Shaping a nanobody against the bacterial ATP synthase epsilon chain

The surface this nanobody covers on the bacterial ATP synthase epsilon chain consists mainly of beta strands, with neighboring loops, and mixes hydrophobic side chains with polar and charged ones. The structures here are models, so every effect on binding is a prediction rather than a measurement.

Target sequence: MAEAKKTIHLELITPSEIAIHRDVYSIIAPGIDGYLGILPGHTNLITSLKPGKLILKFGEEEKVLRIGSGYLEVTPAQVILLTEFVKVSEEEREEMEKWAIEYEPHE

Starting nanobody: QWQLVESGGGLVQAGGSLRLSCTASGFTISGAYLGWYRQTAGNEREWVAFINPGGNALYADSVKGRFTISRDNAKNTVYLQMNSLKPEDTAVYYCAAFDTAERRFSWGQGTPVTVSS

Numbering runs sequentially along each chain, not by an antibody scheme. Every change is in the binder, and each design is compared with its parent, the best design so far.

What does N52K, in the CDR2 loop, do?

Result: The design is predicted to bind more weakly. The parent's N52 hydrogen-bonds to target E73. Lysine complements that charge but may be too long; without a reliable pose, the cause is uncertain.

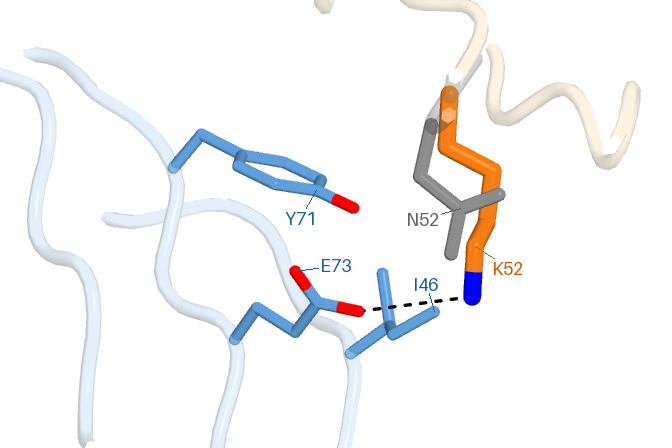
N52K near target I46, Y71 and E73, with the old side chain gray, the new orange and target residues blue. Only one of the repeated predictions is pictured each time, with dashes for its possible hydrogen bonds; the text goes by what most predictions agree on, which may be fewer bonds.

How does Y33M/L58H, spanning CDR1 and CDR2, fare?

Result: Weaker binding is predicted. The parent's Y33 lies against target Y71, E73 and I80 and hydrogen-bonds to E73, while its L58 touches target I46 and T47. The variant cannot be placed reliably, and neither change is isolated.

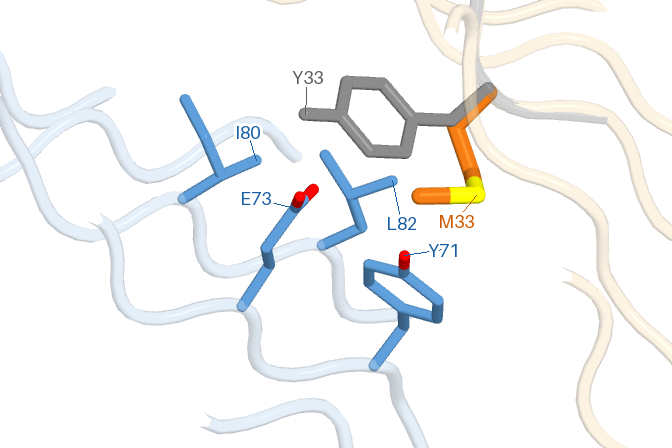
Y33M overlaid on the parent's pose, near target Y71, E73 and I80.

What happens with R103W in CDR3?

Result: It is predicted to bind far more weakly. Arginine rests against target H21. A rigid indole may fit poorly there, although no dependable pose confirms this.

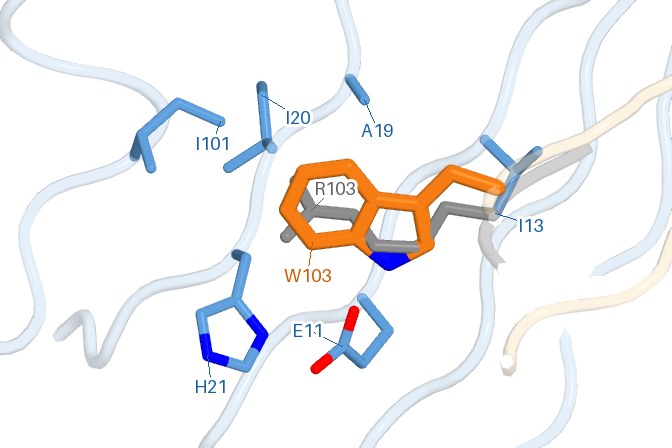
R103W overlaid on the parent's pose, near target E11 and H21.

And R103M?

Result: This design is predicted to bind more weakly, and its placement is uncertain. Methionine is flexible but neutral, suggesting that arginine's charged, hydrogen-bonding tip matters near target H21.

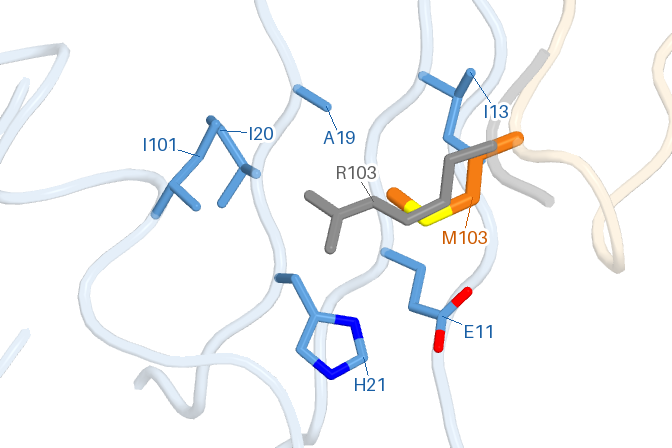
R103M beside target E11, I13 and H21.

Back in CDR2, what about N52Y?

Result: Predicted binding weakens. Tyrosine may be too bulky to reproduce asparagine's hydrogen bond to target E73, but the modeled complex is too uncertain to tell.

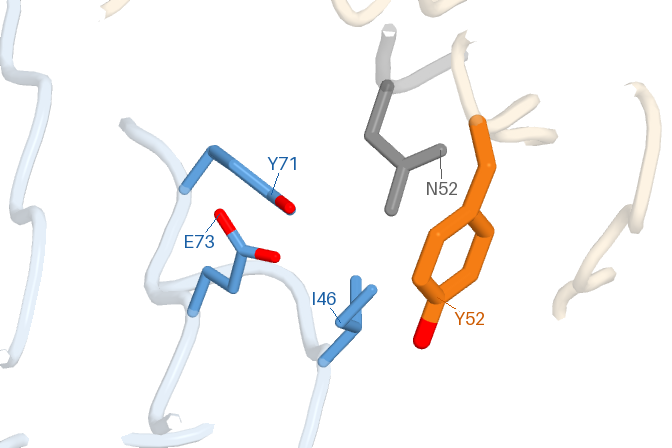
N52Y near target I46, Y71 and E73.

What comes of adding a hydroxyl in CDR3 with F98Y?

Result: The design is predicted to bind more tightly and becomes the parent. Phenylalanine touches target L82, whereas tyrosine meets I13 and hydrogen-bonds to E11, apparently suiting a spot where hydrophobic and acidic residues adjoin. Binder W47 also gains contact with target E84, and binder R103 a hydrogen bond to target H9.

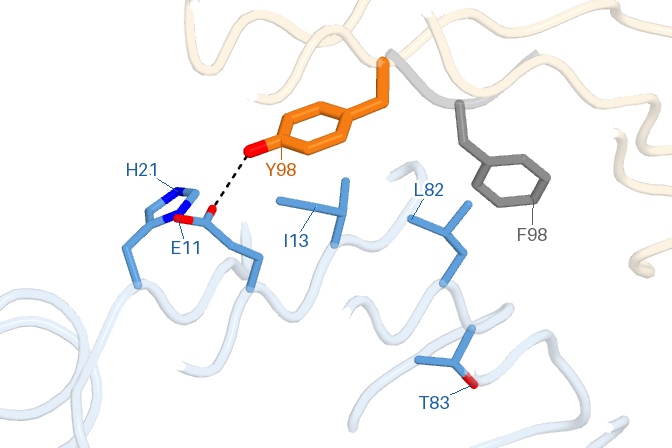
F98Y among target E11, I13 and L82.

How does L58A, in CDR2, compare?

Result: It is predicted to bind far more tightly and is carried forward. Leucine touches target I46, T47 and Y71, alanine only Y71. However, the backbone of binder Y59 now hydrogen-bonds to target S48, and binder W47 reaches target Y71, although the bond to target H9 is lost. The smaller side chain probably lets its neighbors settle closer.

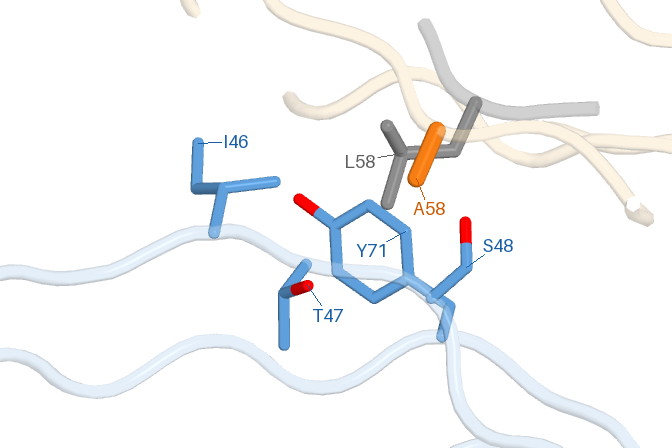
L58A beside target I46, T47, S48 and Y71.

What follows from Y98N?

Result: Much weaker binding is predicted. Asparagine keeps target I13 but loses L82 and the E11 hydrogen bond, probably for lack of reach. Binder Y37 also loses its hydrogen bond to the backbone of target T83, and binder W47 leaves target Y71.

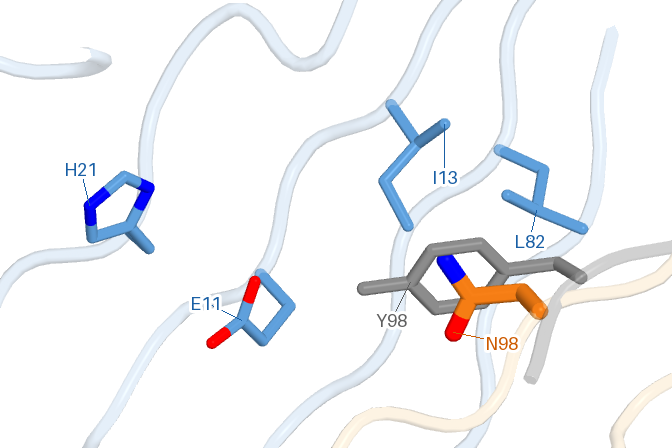
Y98N near target E11, I13 and L82.

What does A101R do in CDR3?

Result: Predicted binding is about the same, so the parent stays. Neither side chain makes a lasting target contact, which likely explains the tolerance.

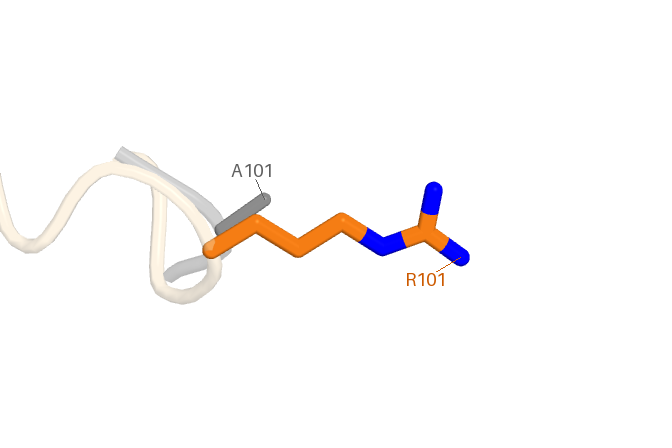
A101R, with no target residue close enough to draw.

How does the pair Y33I/R103I fare?

Result: It is predicted to bind far more weakly. The isoleucines retain contacts with target Y71, I80 and H21, but cannot supply binder Y33's hydrogen bond to target E73 or the salt bridge this parent's R103 makes with target E11. Either loss could contribute, as could binder E46 approaching the like-charged target E84.

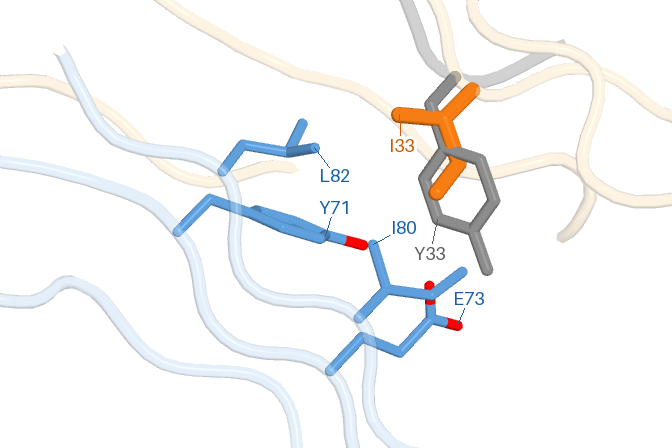
Y33I beside target Y71, E73, I80 and L82.

What about Y98W/F105M, both in CDR3?

Result: Predicted binding weakens sharply. Tryptophan touches target I13 and Y103 but lacks the E11 hydrogen bond. Phenylalanine lies against target I13 and P15, while methionine only grazes P15 and a few other residues. Binder Y33 also loses contacts, so the disturbance seems to spread.

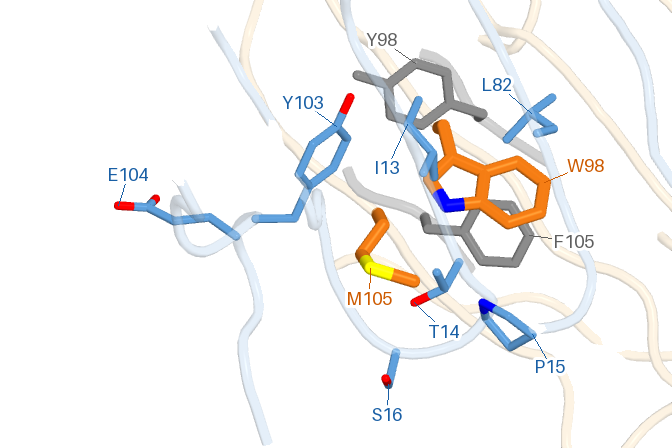
Y98W/F105M near target I13, P15 and Y103.

What happens when N52E puts an acid in CDR2?

Result: The design is predicted to bind far more weakly. No trustworthy pose emerges, but replacing a hydrogen-bond donor with a negative charge beside target E73 plausibly causes repulsion.

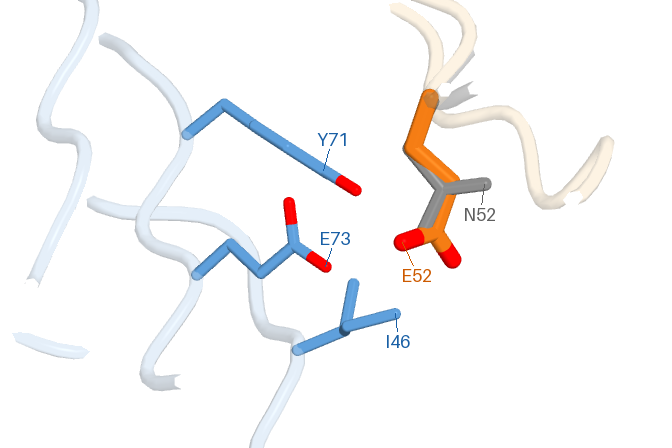
N52E near target I46, Y71 and E73.

Where does Y33G/F105L land?

Result: Predicted binding is essentially unchanged, and the parent stays. Glycine gives up all of tyrosine's contacts, including the hydrogen bond to target E73, while leucine keeps target I13 but not P15. Binder Y98 shifts from target L82 to I80. These contacts do not explain the even outcome; the changes may offset each other.

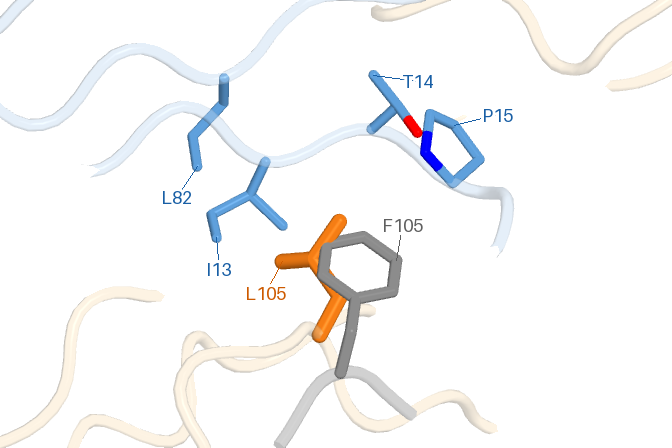
F105L beside target I13, T14 and P15.

What is the effect of F50D in CDR2?

Result: It is predicted to bind more weakly. Phenylalanine touches target Y71 and L82, aspartate only Y71, and the bond from binder Y37 to target T83 disappears. A charge is probably costly against this hydrophobic patch.

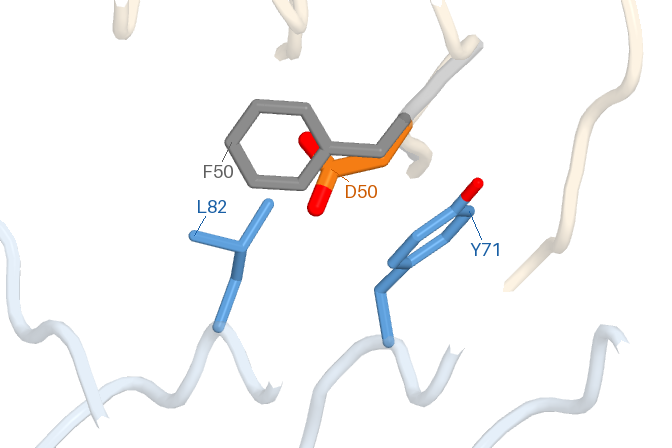
F50D beside target Y71 and L82.

And F50T/F105L?

Result: This pair is predicted to bind more tightly and becomes the parent. Threonine, small and neutral, keeps both target Y71 and L82. Leucine holds target I13, while binder R45 takes up target P15. Some contacts go, including binder Y37's bond to target T83. Smaller side chains may ease the fit, but neither change can be credited alone.

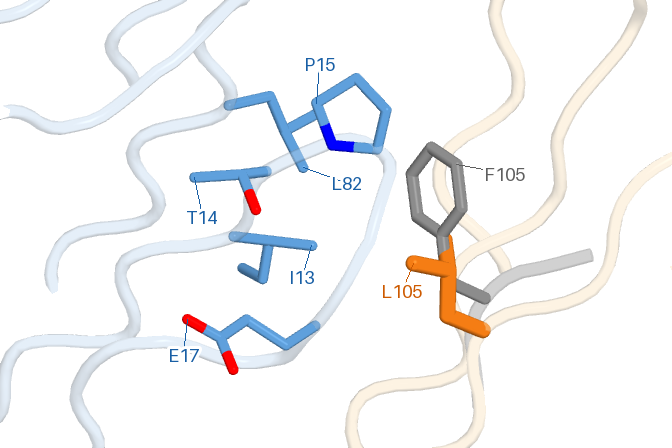
F105L near target I13, P15 and E17.

How does Y59W/Y98D, across CDR2 and CDR3, compare?

Result: Weaker binding is predicted. Tryptophan preserves the hydrogen bond to target S48, which uses the binder's backbone. Aspartate keeps target I13 but loses I18 and the bond to E11, which it may repel. Binder R103 gains contacts with target Y103 and E104, apparently without compensating.

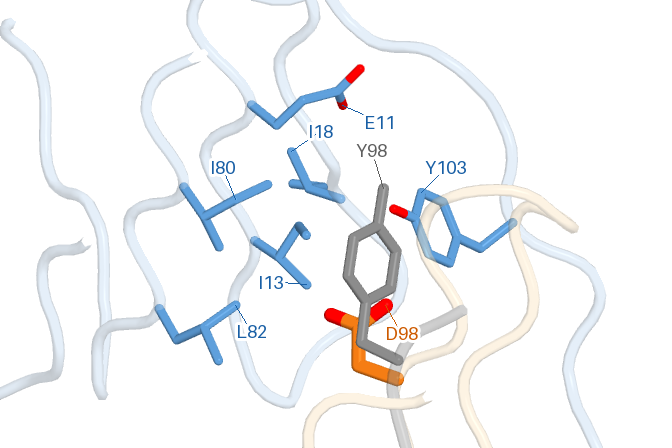
Y98D among target E11, I13 and I18.

What does T50F/A58I do to CDR2?

Result: The design is predicted to bind far more weakly. Both positions keep their target partners, but binder W47 loses target Y71, and binder Y59 its bond to target S48. This reverses gains seen with L58A, suggesting crowding at position 58, though T50F may contribute.

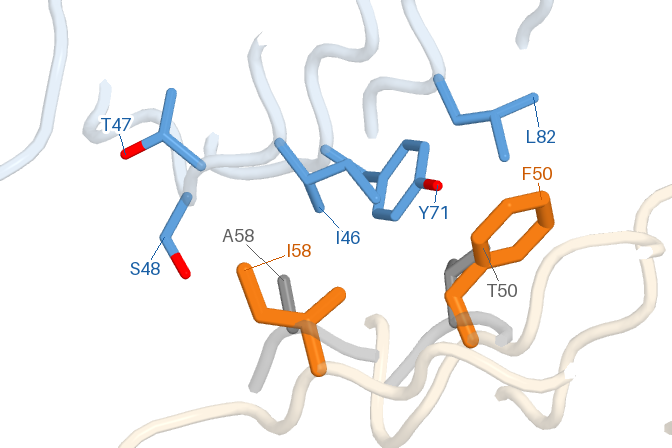
T50F/A58I near target S48, Y71 and L82.

What comes of T100M in CDR3?

Result: Predicted binding holds about level, and the change is not kept. Threonine only brushes target Q78 and I80, whereas methionine rests on E11 and I80. Binder R103 gains target I18 as binder R45 loses target P15, perhaps an even trade.

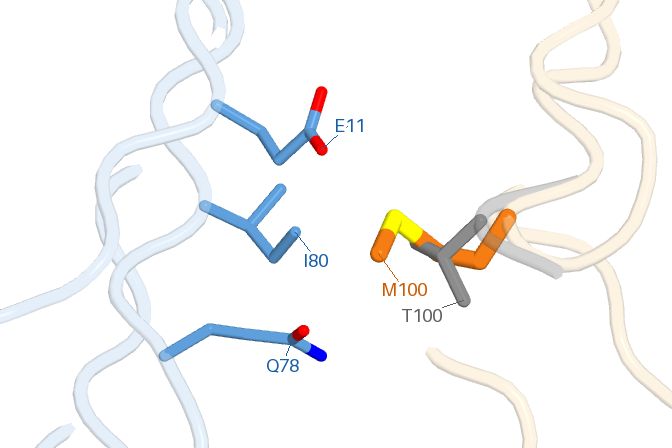
T100M beside target E11, Q78 and I80.

And T100Q?

Result: It is predicted to bind about as tightly as the parent, which stays. Glutamine adds hydrogen bonds to target E11 and Q78 and lies against I80, but those bonds may merely replace ones to water.

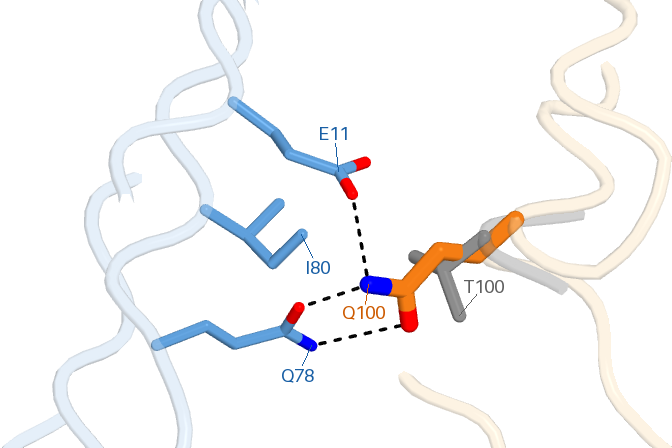
T100Q beside target E11, Q78 and I80.

The best design overall carries F50T/L58A/F98Y/F105L. Its interface is modeled with confidence, and it is predicted to bind far more tightly than the start.

Final sequence: QWQLVESGGGLVQAGGSLRLSCTASGFTISGAYLGWYRQTAGNEREWVATINPGGNAAYADSVKGRFTISRDNAKNTVYLQMNSLKPEDTAVYYCAAYDTAERRLSWGQGTPVTVSS

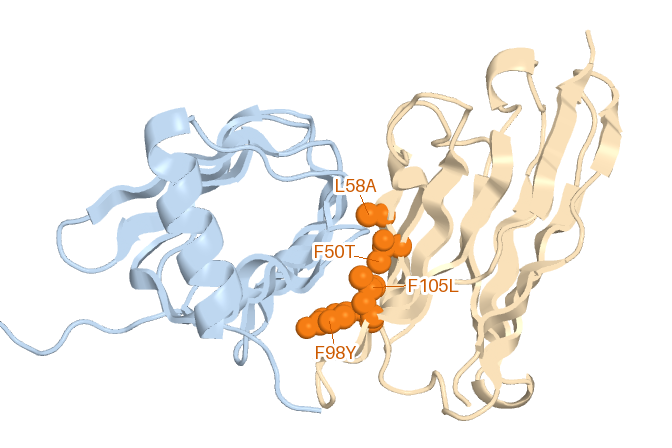
The final complex, target pale blue and binder pale orange, with F50T/L58A/F98Y/F105L as orange spheres.

For this target, the predictions favor well-sized polar partners for its glutamates: binder Y98 for target E11, and binder N52 for target E73. Binder R103, beside target H21, fares better than its hydrophobic replacements. Binder Y33 also bonds to target E73, although glycine there is tolerated alongside F105L.

Against target Y71, the predictions favor a small residue at binder position 58, which seems to let framework W47 and the Y59 backbone engage. Binder T50 and L105 are favored as a pair, covering target Y71, L82 and I13, while binder framework residues Y37, R45 and W107 surround target P15. Binder positions 100 and 101 accept the changes tried without clear gain. The predictions argue against acids at binder positions 50, 52 and probably 98, longer side chains at 52, short ones at 98, and bulk at 58.